Antibody substitutions at the surface of sulfurtransferase TusA

The target is TusA, a small sulfur-carrier protein from Alphaproteobacteria. The site centres on a helix that mixes leucines with lysines and arginines, and extends onto nearby loops and strands.

Target sequence: MSAILYDLRGLKCPLPVLKTRRKMSSLPKGALIRVETTDPLAGIDIPHFCSEDGHELIEAEKTEAGHRFLIRKG

Starting antibody Fv: VH: EVQLVQSGAEVKKPGSSVKVSCKASGYISDDGEISWVRQAPGQGLEWMGVIYPLSGNINYAQKFQGRVTITADESTSTAYMELSSLRSEDTAVYYCARLEDRSDETIYYWGQGTLVTVSS VL: NFMLTQPHSVSESPGKTVTISCTRSSGSIRNLEVQWYQQRPGSAPTTVIYEEDGRPSGVPDRFSGSIDSSSNSASLTISGLKTEDEADYYCQSDDVSLLIWVFGGGTKLTVL

In silico complex, binder last:
């Protein structure tokens, strides 16, 4: 089972969270999404969104340009 | 390029129902979003509801709650909107709008519209 | 819930620049993804701006979008106006938490 790739690099707050929330509305429970970001605030905002909306943040890693997240739809 | 083709114009009597179809063709993602929007003559755009076919999430505008049913058939890439208990003020052009969110562009594509005329 | 307010009409001469506003009634405009649609007479809407300032392939670069936090509004700007730009323009956004759409009332652009 492969993750859906969702490239949000170059987008600034609040767009990374807003677009991730919209994408999650389209996905069934248990789906995997890999989100890439460059805005430094996404390093805080995406984990917070996962906690607020009940999604599992499986991985959060720092990249050269920002962050990469692996999220399972709750 | 996504193209949306809607069913043809309909003339209906008050109290009846109408069901409009919206078939997508071209490169279509499974995680799309489909909204239905209507426009009465000389008026603006009015949102009716949304369906997310992959998750099964649906939401309707409060004004239409109880009269509208939105469905999707993923095997035919077709969405449907059914409006019941029709009245003359339901005369409008009905549009489907599909969000395709892939690669680097997140754009709504619109169907050509379906005129529904409700006459007493 | 919030409303999006647009002027009813605007007009300007060919070659000039026009700006159409879209003001949010409550809450910050910066928390919205704002789309702009063009609707020519007798035609379906088409997207001219997505996500406040993105331009779909095929839309001329004289169309631009922006956000102004001080007036709590989004704007569509069309420079180098052409007669084919005469249309109705709608802003739209959604509340992704509530899964609802909100449209502005629409603006009729006349190019004289």
């Amino acid at each position: 089972m492969s993750a859906i790739l969702y490239d949000l690099r170059g987008l600034k707050c609040p767009l990374p969270v807003l677009k991730t929330r919209r994408k999650m509305s389209s996905l069934p429970k248990g789906a995997l999404i890999r989100v890439e970001t460059t805005d430094p605030l996404a390093g805080i905002d995406i984990p917070h969104f996962c906690s607020e909306d009940g999604h599992e943040l499986i991985e959060a890693e720092k990249t050269e340009a920002g962050h990469r997240f692996l999220i399972r739809k709750g | 390029e996504v193209q949306l083709v809607q069913s043809g114009a309909e003339v209906k009597k008050p109290g009846s129902s109408v069901k409009v179809s919206c078939k997508a063709s071209g490169y279509i993602s499974d995680d799309g979003e489909i909204s239905w929007v209507r426009q009465a003559p000389g008026q603006g755009l009015e949102w009716m509801g949304v369906i997310y076919p992959l998750s099964g999430n649906i939401n309707y505008a409060q004004k239409f709650q109880g009269r509208v049913t939105i469905t999707a058939d993923e095997s035919t890439s077709t969405a449907y909107m059914e409006l019941s208990s029709l009245r003359s003020e339901d005369t409008a052009v009905y549009y489907c709008a599909r969000l395709e969110d892939r690669s680097d562009e997140t754009i709504y594509y619109w169907g050509q519209g379906t005129l529904v005329t409700v006459s007493s | 819930n919030f409303m999006l307010t647009q002027p009813h009409s605007v007009s300007e001469s060919p070659g000039k620049t026009v700006t159409i506003s879209c003001t949010r009634s409550s809450g910050s405009i910066r928390n919205l993804e704002v789309q702009w649609y063009q609707q020519r007479p007798g035609s379906a809407p088409t997207t001219v701006i997505y996500e406040e300032d993105g331009r779909p392939s095929g839309v001329p670069d004289r169309f631009s979008g922006s956000i102004d936090s001080s007036s709590n509004s989004a704007s569509l700007t069309i420079s180098g106006l052409k007669t084919e730009d005469e249309a109705d323009y709608y802003c739209q956004s959604d509340d992704v938490s509530l899964l609802i759409w909100v449209f502005g009332g629409g603006t009729k652009l006349t190019v004289l």

Binder residues are marked VH or VL, and numbering is sequential along each chain. All structures and outcomes here reflect a prediction model's view of the interface, not laboratory measurements. Each trial is made on, and compared with, the best design so far, called the current lead.

Problem: VL Glu33 touches target Leu18 and forms a salt bridge with target Arg22. What does VL E33F do?

Solution: Predicted affinity rises sharply, and this becomes the current lead. The ring lies against target Leu15, Leu18, Lys19 and Arg22, probably favored by the leucines and the long carbon stems of the basic residues. Target Arg22 loses its salt bridges to this position and to VH Glu33, but gains one with VL Glu51.

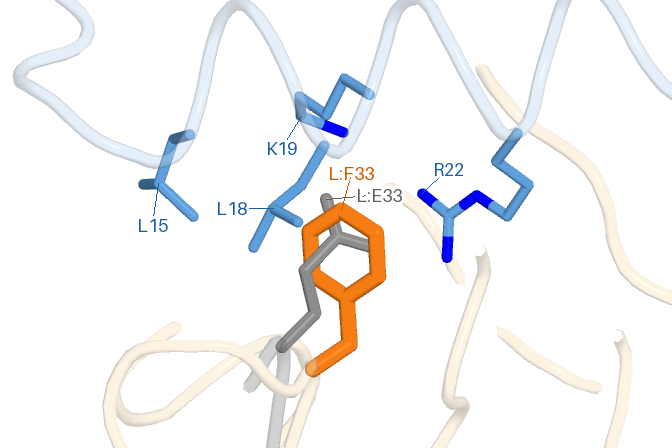
VL E33F, with the old side chain gray, the new one orange, and target Leu15, Leu18, Lys19 and Arg22 blue. These views use one predicted model apiece and draw its polar contacts as dashes; the text goes by what most predictions agree on, which may be fewer bonds.

Problem: What happens when VL V96W puts an aromatic ring in CDR-L3?

Solution: Predicted affinity falls steeply, so valine stays. Both side chains contact target Leu18, Arg21 and Arg22, but with tryptophan, VH Leu99 and VL Asp94 lose their contacts with target Arg22, and VH Thr106 loses its hydrogen bond to target Lys19. The bulk seems to unsettle the surrounding interface.

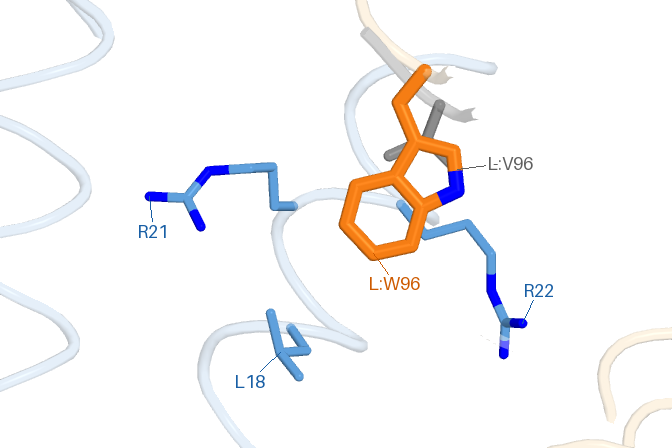
VL V96W near target Leu18, Arg21 and Arg22, with the old binder laid onto the new pose.

Problem: How does VL V96T, close to valine in shape, compare?

Solution: Predicted affinity falls, and valine is kept. Threonine still meets target Arg21 and Arg22 but loses Leu18, suggesting that a hydroxyl is a poor replacement for a methyl beside that leucine.

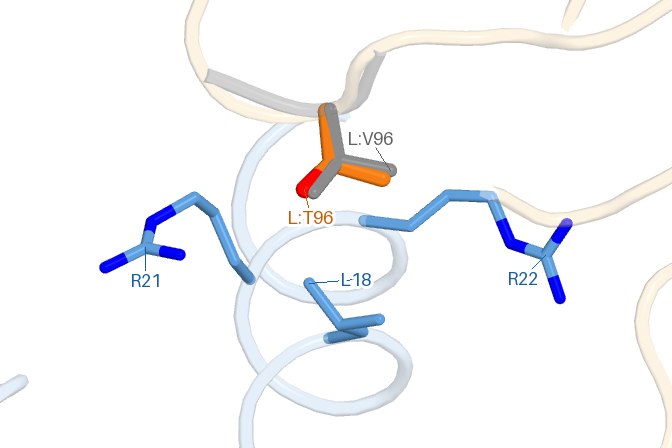
VL V96T with target Leu18, Arg21 and Arg22.

Problem: Does VH I28T, in CDR-H1, make a difference?

Solution: Predicted affinity holds about steady, and the current lead stands. Neither residue makes a lasting target contact. VH Leu54 loses touch with target Pro28, at no evident cost.

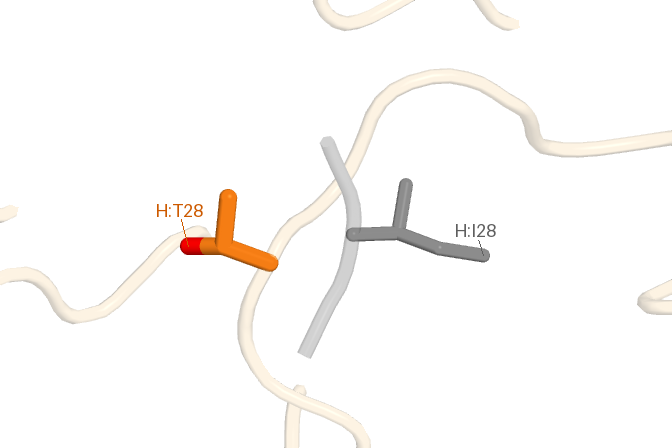
VH I28T, with no target residue close enough to draw.

Problem: What follows when VL L32G removes a side chain from CDR-L1?

Solution: Predicted affinity rises, and the substitution is carried forward. Leucine and glycine both only graze target Leu18, while VL Asp94 and VL Val96 lose contacts with target Arg22. The contacts do not explain the gain.

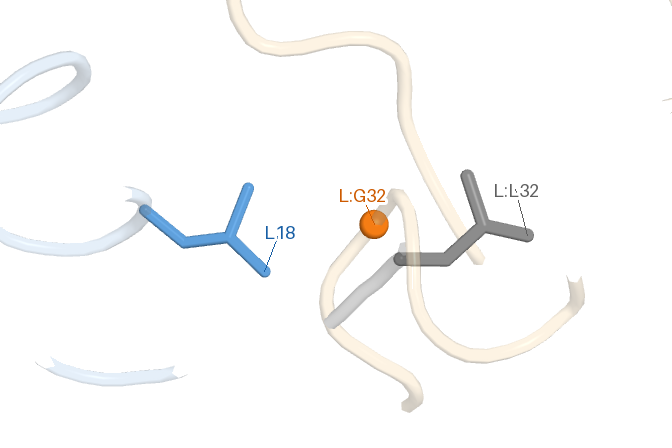
VL L32G beside target Leu18.

Problem: And VL R30G, in the same loop?

Solution: There is little change in predicted affinity, so arginine remains. Either residue merely brushes target Pro14 and Leu18, so there appears to be little to lose.

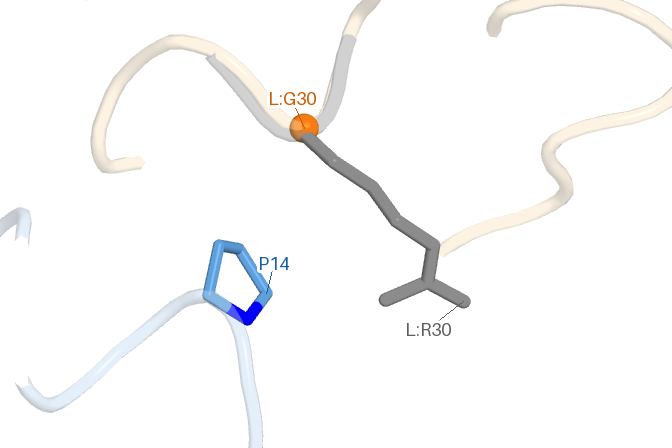
VL R30G beside target Pro14.

Problem: VH Tyr52 rests against target Ser25 and Ser26. How does VH Y52N fare?

Solution: Predicted affinity falls, and tyrosine stays. Asparagine reaches only target Ser26, and VH Leu54 parts from target Pro28. Gains elsewhere, including a backbone hydrogen bond between VH Ser55 and target Ser26, apparently cannot replace the ring's coverage.

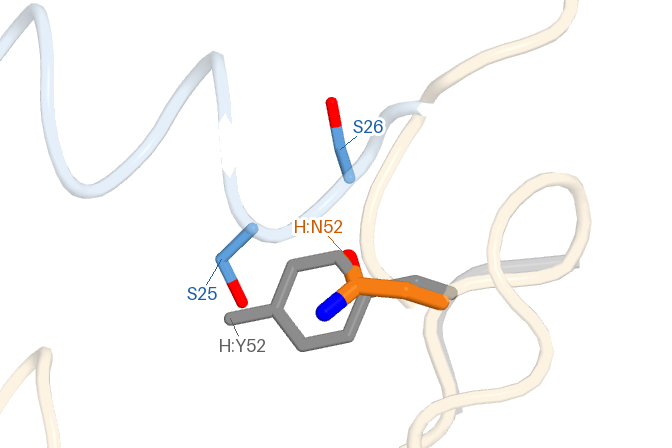
VH Y52N with target Ser25 and Ser26.

Problem: VL Ser97 hydrogen-bonds to target Arg21. What comes of VL S97W?

Solution: A large fall in predicted affinity leaves the current lead in place. Tryptophan trades the side-chain hydrogen bond for packing against target Val17 and Arg21. Although VL Asp94 and VL Val96 gain polar contacts, the lost bond or the added bulk seems to matter more.

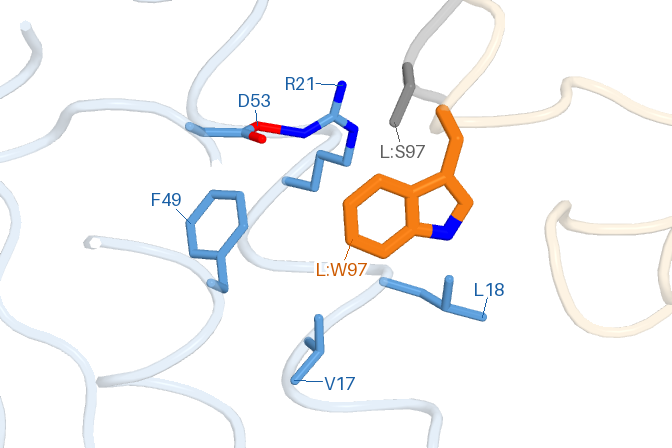
VL S97W among target Val17, Leu18, Arg21, Phe49 and Asp53.

Problem: What about VH Y52S, which keeps a hydroxyl on a short side chain?

Solution: Predicted affinity falls, so tyrosine is retained. Serine scarcely reaches target Ser25 and Ser26, and VH Asp101 shifts its salt bridge from target Lys23 to Arg22. As with asparagine, new hydrogen bonds elsewhere do not appear to offset the missing ring.

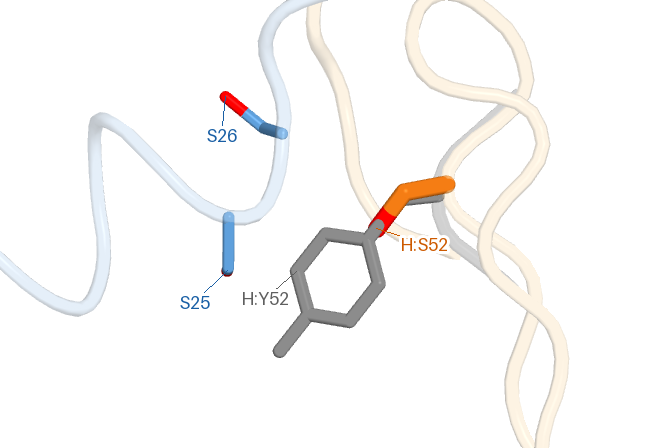
VH Y52S with target Ser25 and Ser26.

Problem: What is the effect of restoring a side chain with VL G32H?

Solution: Predicted affinity is about level, and glycine stays. Histidine also just skims target Leu18, while VH Asp101 swaps target Lys23 for Lys19 and Arg22 as salt-bridge partners. Small size alone is therefore unlikely to explain glycine's advantage over leucine.

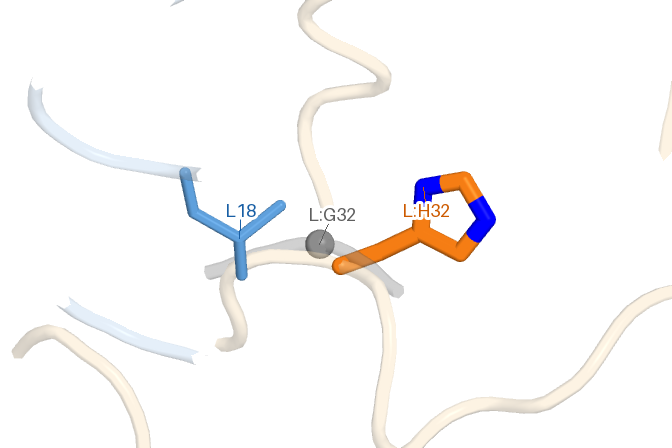
VL G32H beside target Leu18.

Problem: What do VH D104K and VL E52F do together?

Solution: The pair raises predicted affinity, and both join the current lead. Where aspartate had no stable contact, VH Lys104 lies against target Asp7 and Arg9, with a salt bridge to the first and a hydrogen bond to the backbone of the second. VH Ser103 gains contacts with target Tyr6, Asp7 and Lys19. VL Phe52 covers hydrophobic target Pro14, Leu15 and Leu18, where glutamate hardly reached Leu15. This trial alone cannot divide the credit.

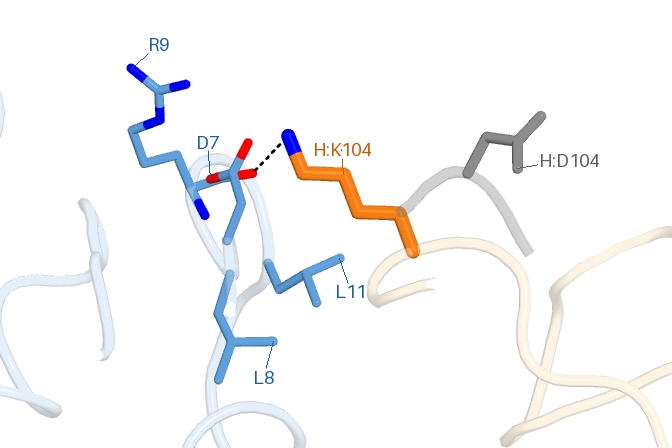
VH D104K near target Asp7, Leu8, Arg9 and Leu11, with the old binder laid onto the new pose.

Problem: How does the pairing of VL N31W and VL F33I perform?

Solution: Predicted affinity hardly moves, and neither is adopted. VL position 31 stays at the fringe of target Leu18. Isoleucine keeps target Leu15 and Leu18 but gives up Lys19 and Arg22, and VL Phe52 loses target Leu18. Covering the leucines may be the main job of VL position 33, though the paired substitutions could mask each other.

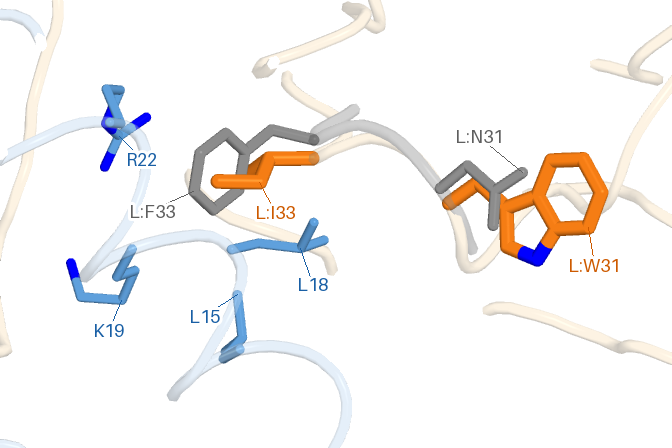
VL F33I and VL N31W with target Leu15, Leu18, Lys19 and Arg22.

Problem: What does reversing a charge with VH K104E do?

Solution: It leaves predicted affinity much the same, and lysine remains. Glutamate loses the contacts with target Asp7 and Arg9, and those of VH Ser103 go too. They seem to add little, which points to VL E52F as the likelier source of the earlier paired gain.

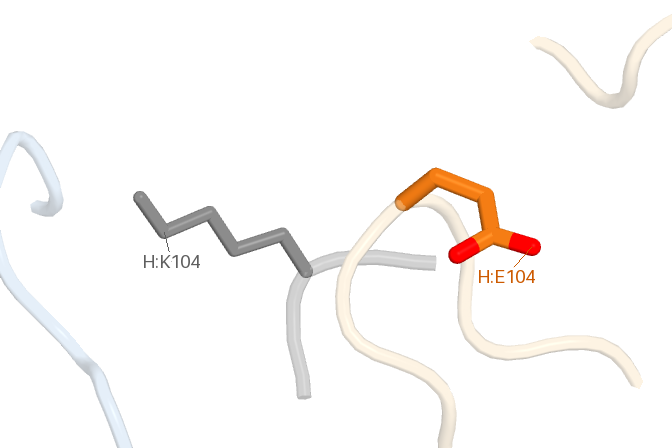
VH K104E, with the old binder laid onto the new pose and no target residue close enough to draw.

Problem: How does VL S97Y, with both a ring and a hydroxyl, compare with serine?

Solution: Predicted affinity falls, so serine stays. Tyrosine leans on target Arg21 without the hydrogen bond, while VH Asn57 loses its bond to target Ser25 and VL Phe52 leaves target Pro14. Both aromatic trials suggest that a small polar residue fits better here.

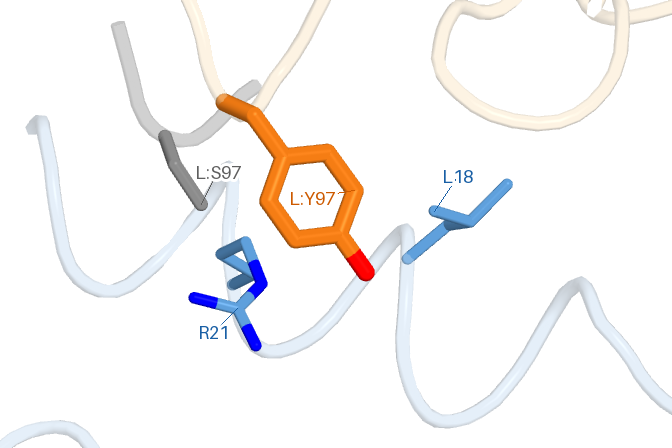
VL S97Y with target Leu18 and Arg21.

Problem: VH Ser55 hydrogen-bonds to the backbone of target Ser25. What does VH S55D bring?

Solution: The result is a fall in predicted affinity, and the current lead stands. Aspartate touches target Pro28 instead of Ser26 and Leu27, and forms a salt bridge with target Lys73. However, both this position and VH Asn57 lose their bonds to the target Ser25 backbone, plausibly because aspartate cannot donate a hydrogen bond as serine does.

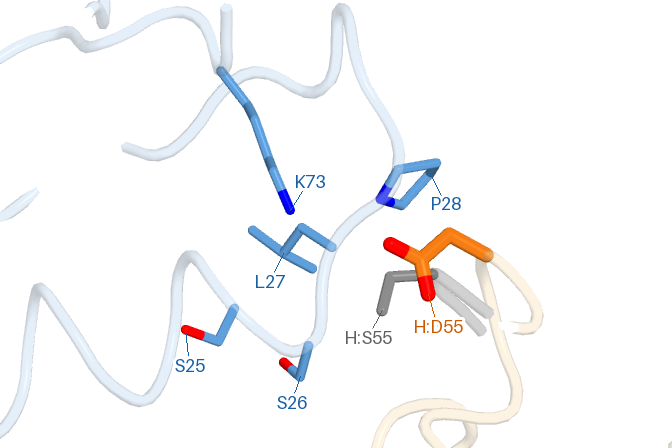
VH S55D with target Ser25, Ser26, Leu27, Pro28 and Lys73.

Problem: What happens when VL F33Y adds a hydroxyl to the ring?

Solution: Predicted affinity falls, and phenylalanine is kept. Tyrosine contacts the same residues and adds hydrogen bonds to the backbone of target Leu18 and Lys19, while VL Glu51 loses its packing against Lys19. Burying the hydroxyl may cost more than those bonds return.

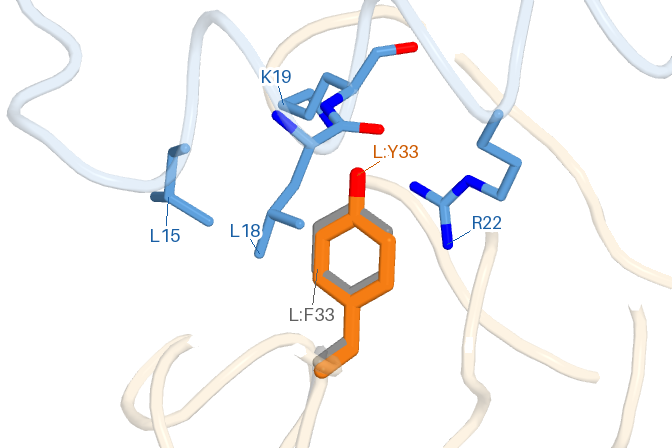
VL F33Y with target Leu15, Leu18, Lys19 and Arg22.

Problem: How does VH K104W, a large aromatic in CDR-H3, fare?

Solution: Predicted affinity is essentially unchanged, so lysine stays. Like glutamate, tryptophan finds no lasting contact, VH Ser103 disengages, and VH Asp101 gains a salt bridge with target Lys19. The position appears tolerant.

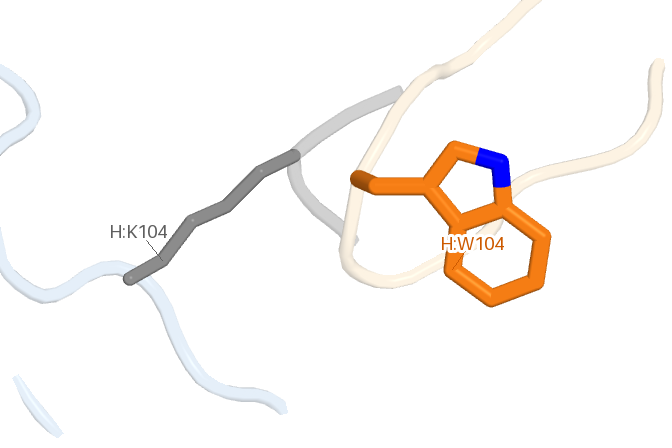
VH K104W, with the old binder laid onto the new pose and no target residue close enough to draw.

The best design overall carries VL E33F, VL L32G, VL E52F and VH D104K. Its predicted affinity is far above that of the start, and its interface is modelled with confidence.

Final design: VH: EVQLVQSGAEVKKPGSSVKVSCKASGYISDDGEISWVRQAPGQGLEWMGVIYPLSGNINYAQKFQGRVTITADESTSTAYMELSSLRSEDTAVYYCARLEDRSKETIYYWGQGTLVTVSS VL: NFMLTQPHSVSESPGKTVTISCTRSSGSIRNGFVQWYQQRPGSAPTTVIYEFDGRPSGVPDRFSGSIDSSSNSASLTISGLKTEDEADYYCQSDDVSLLIWVFGGGTKLTVL

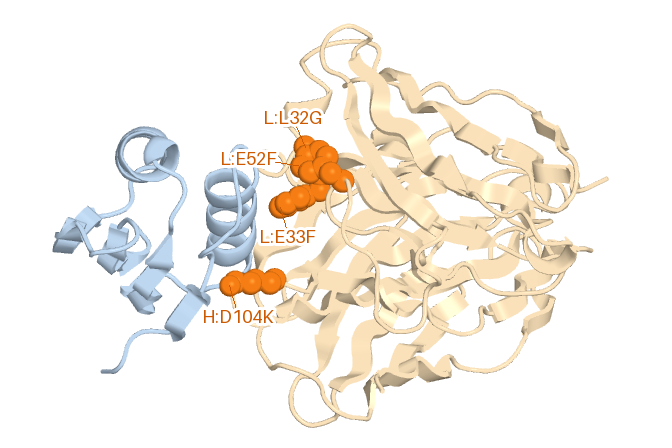
The final complex, with the target pale blue, the binder pale orange, and side chains that differ from the start as orange spheres.

The predictions favor hydrophobic cover for target Pro14, Leu15 and Leu18, supplied by phenylalanine at VL 33 and probably at VL 52. Near target Arg21, they prefer a compact nonpolar valine at VL 96 and a small hydrogen-bonding serine at VL 97. Around target Ser25 and Ser26, they favor a tyrosine ring at VH 52 and a serine at VH 55 that bonds to the target backbone. Acidic VH Asp31, VH Asp101 and VL Glu51 pair with the helix's basic residues, though no trial tests them directly, and VH 104 accepts varied side chains.

The predictions disfavor glutamate or tyrosine at VL 33, leucine at VL 32, tryptophan or threonine at VL 96, large aromatics at VL 97, small polar residues at VH 52 and aspartate at VH 55. An extra salt bridge or hydrogen bond does not by itself signal higher predicted affinity on this surface.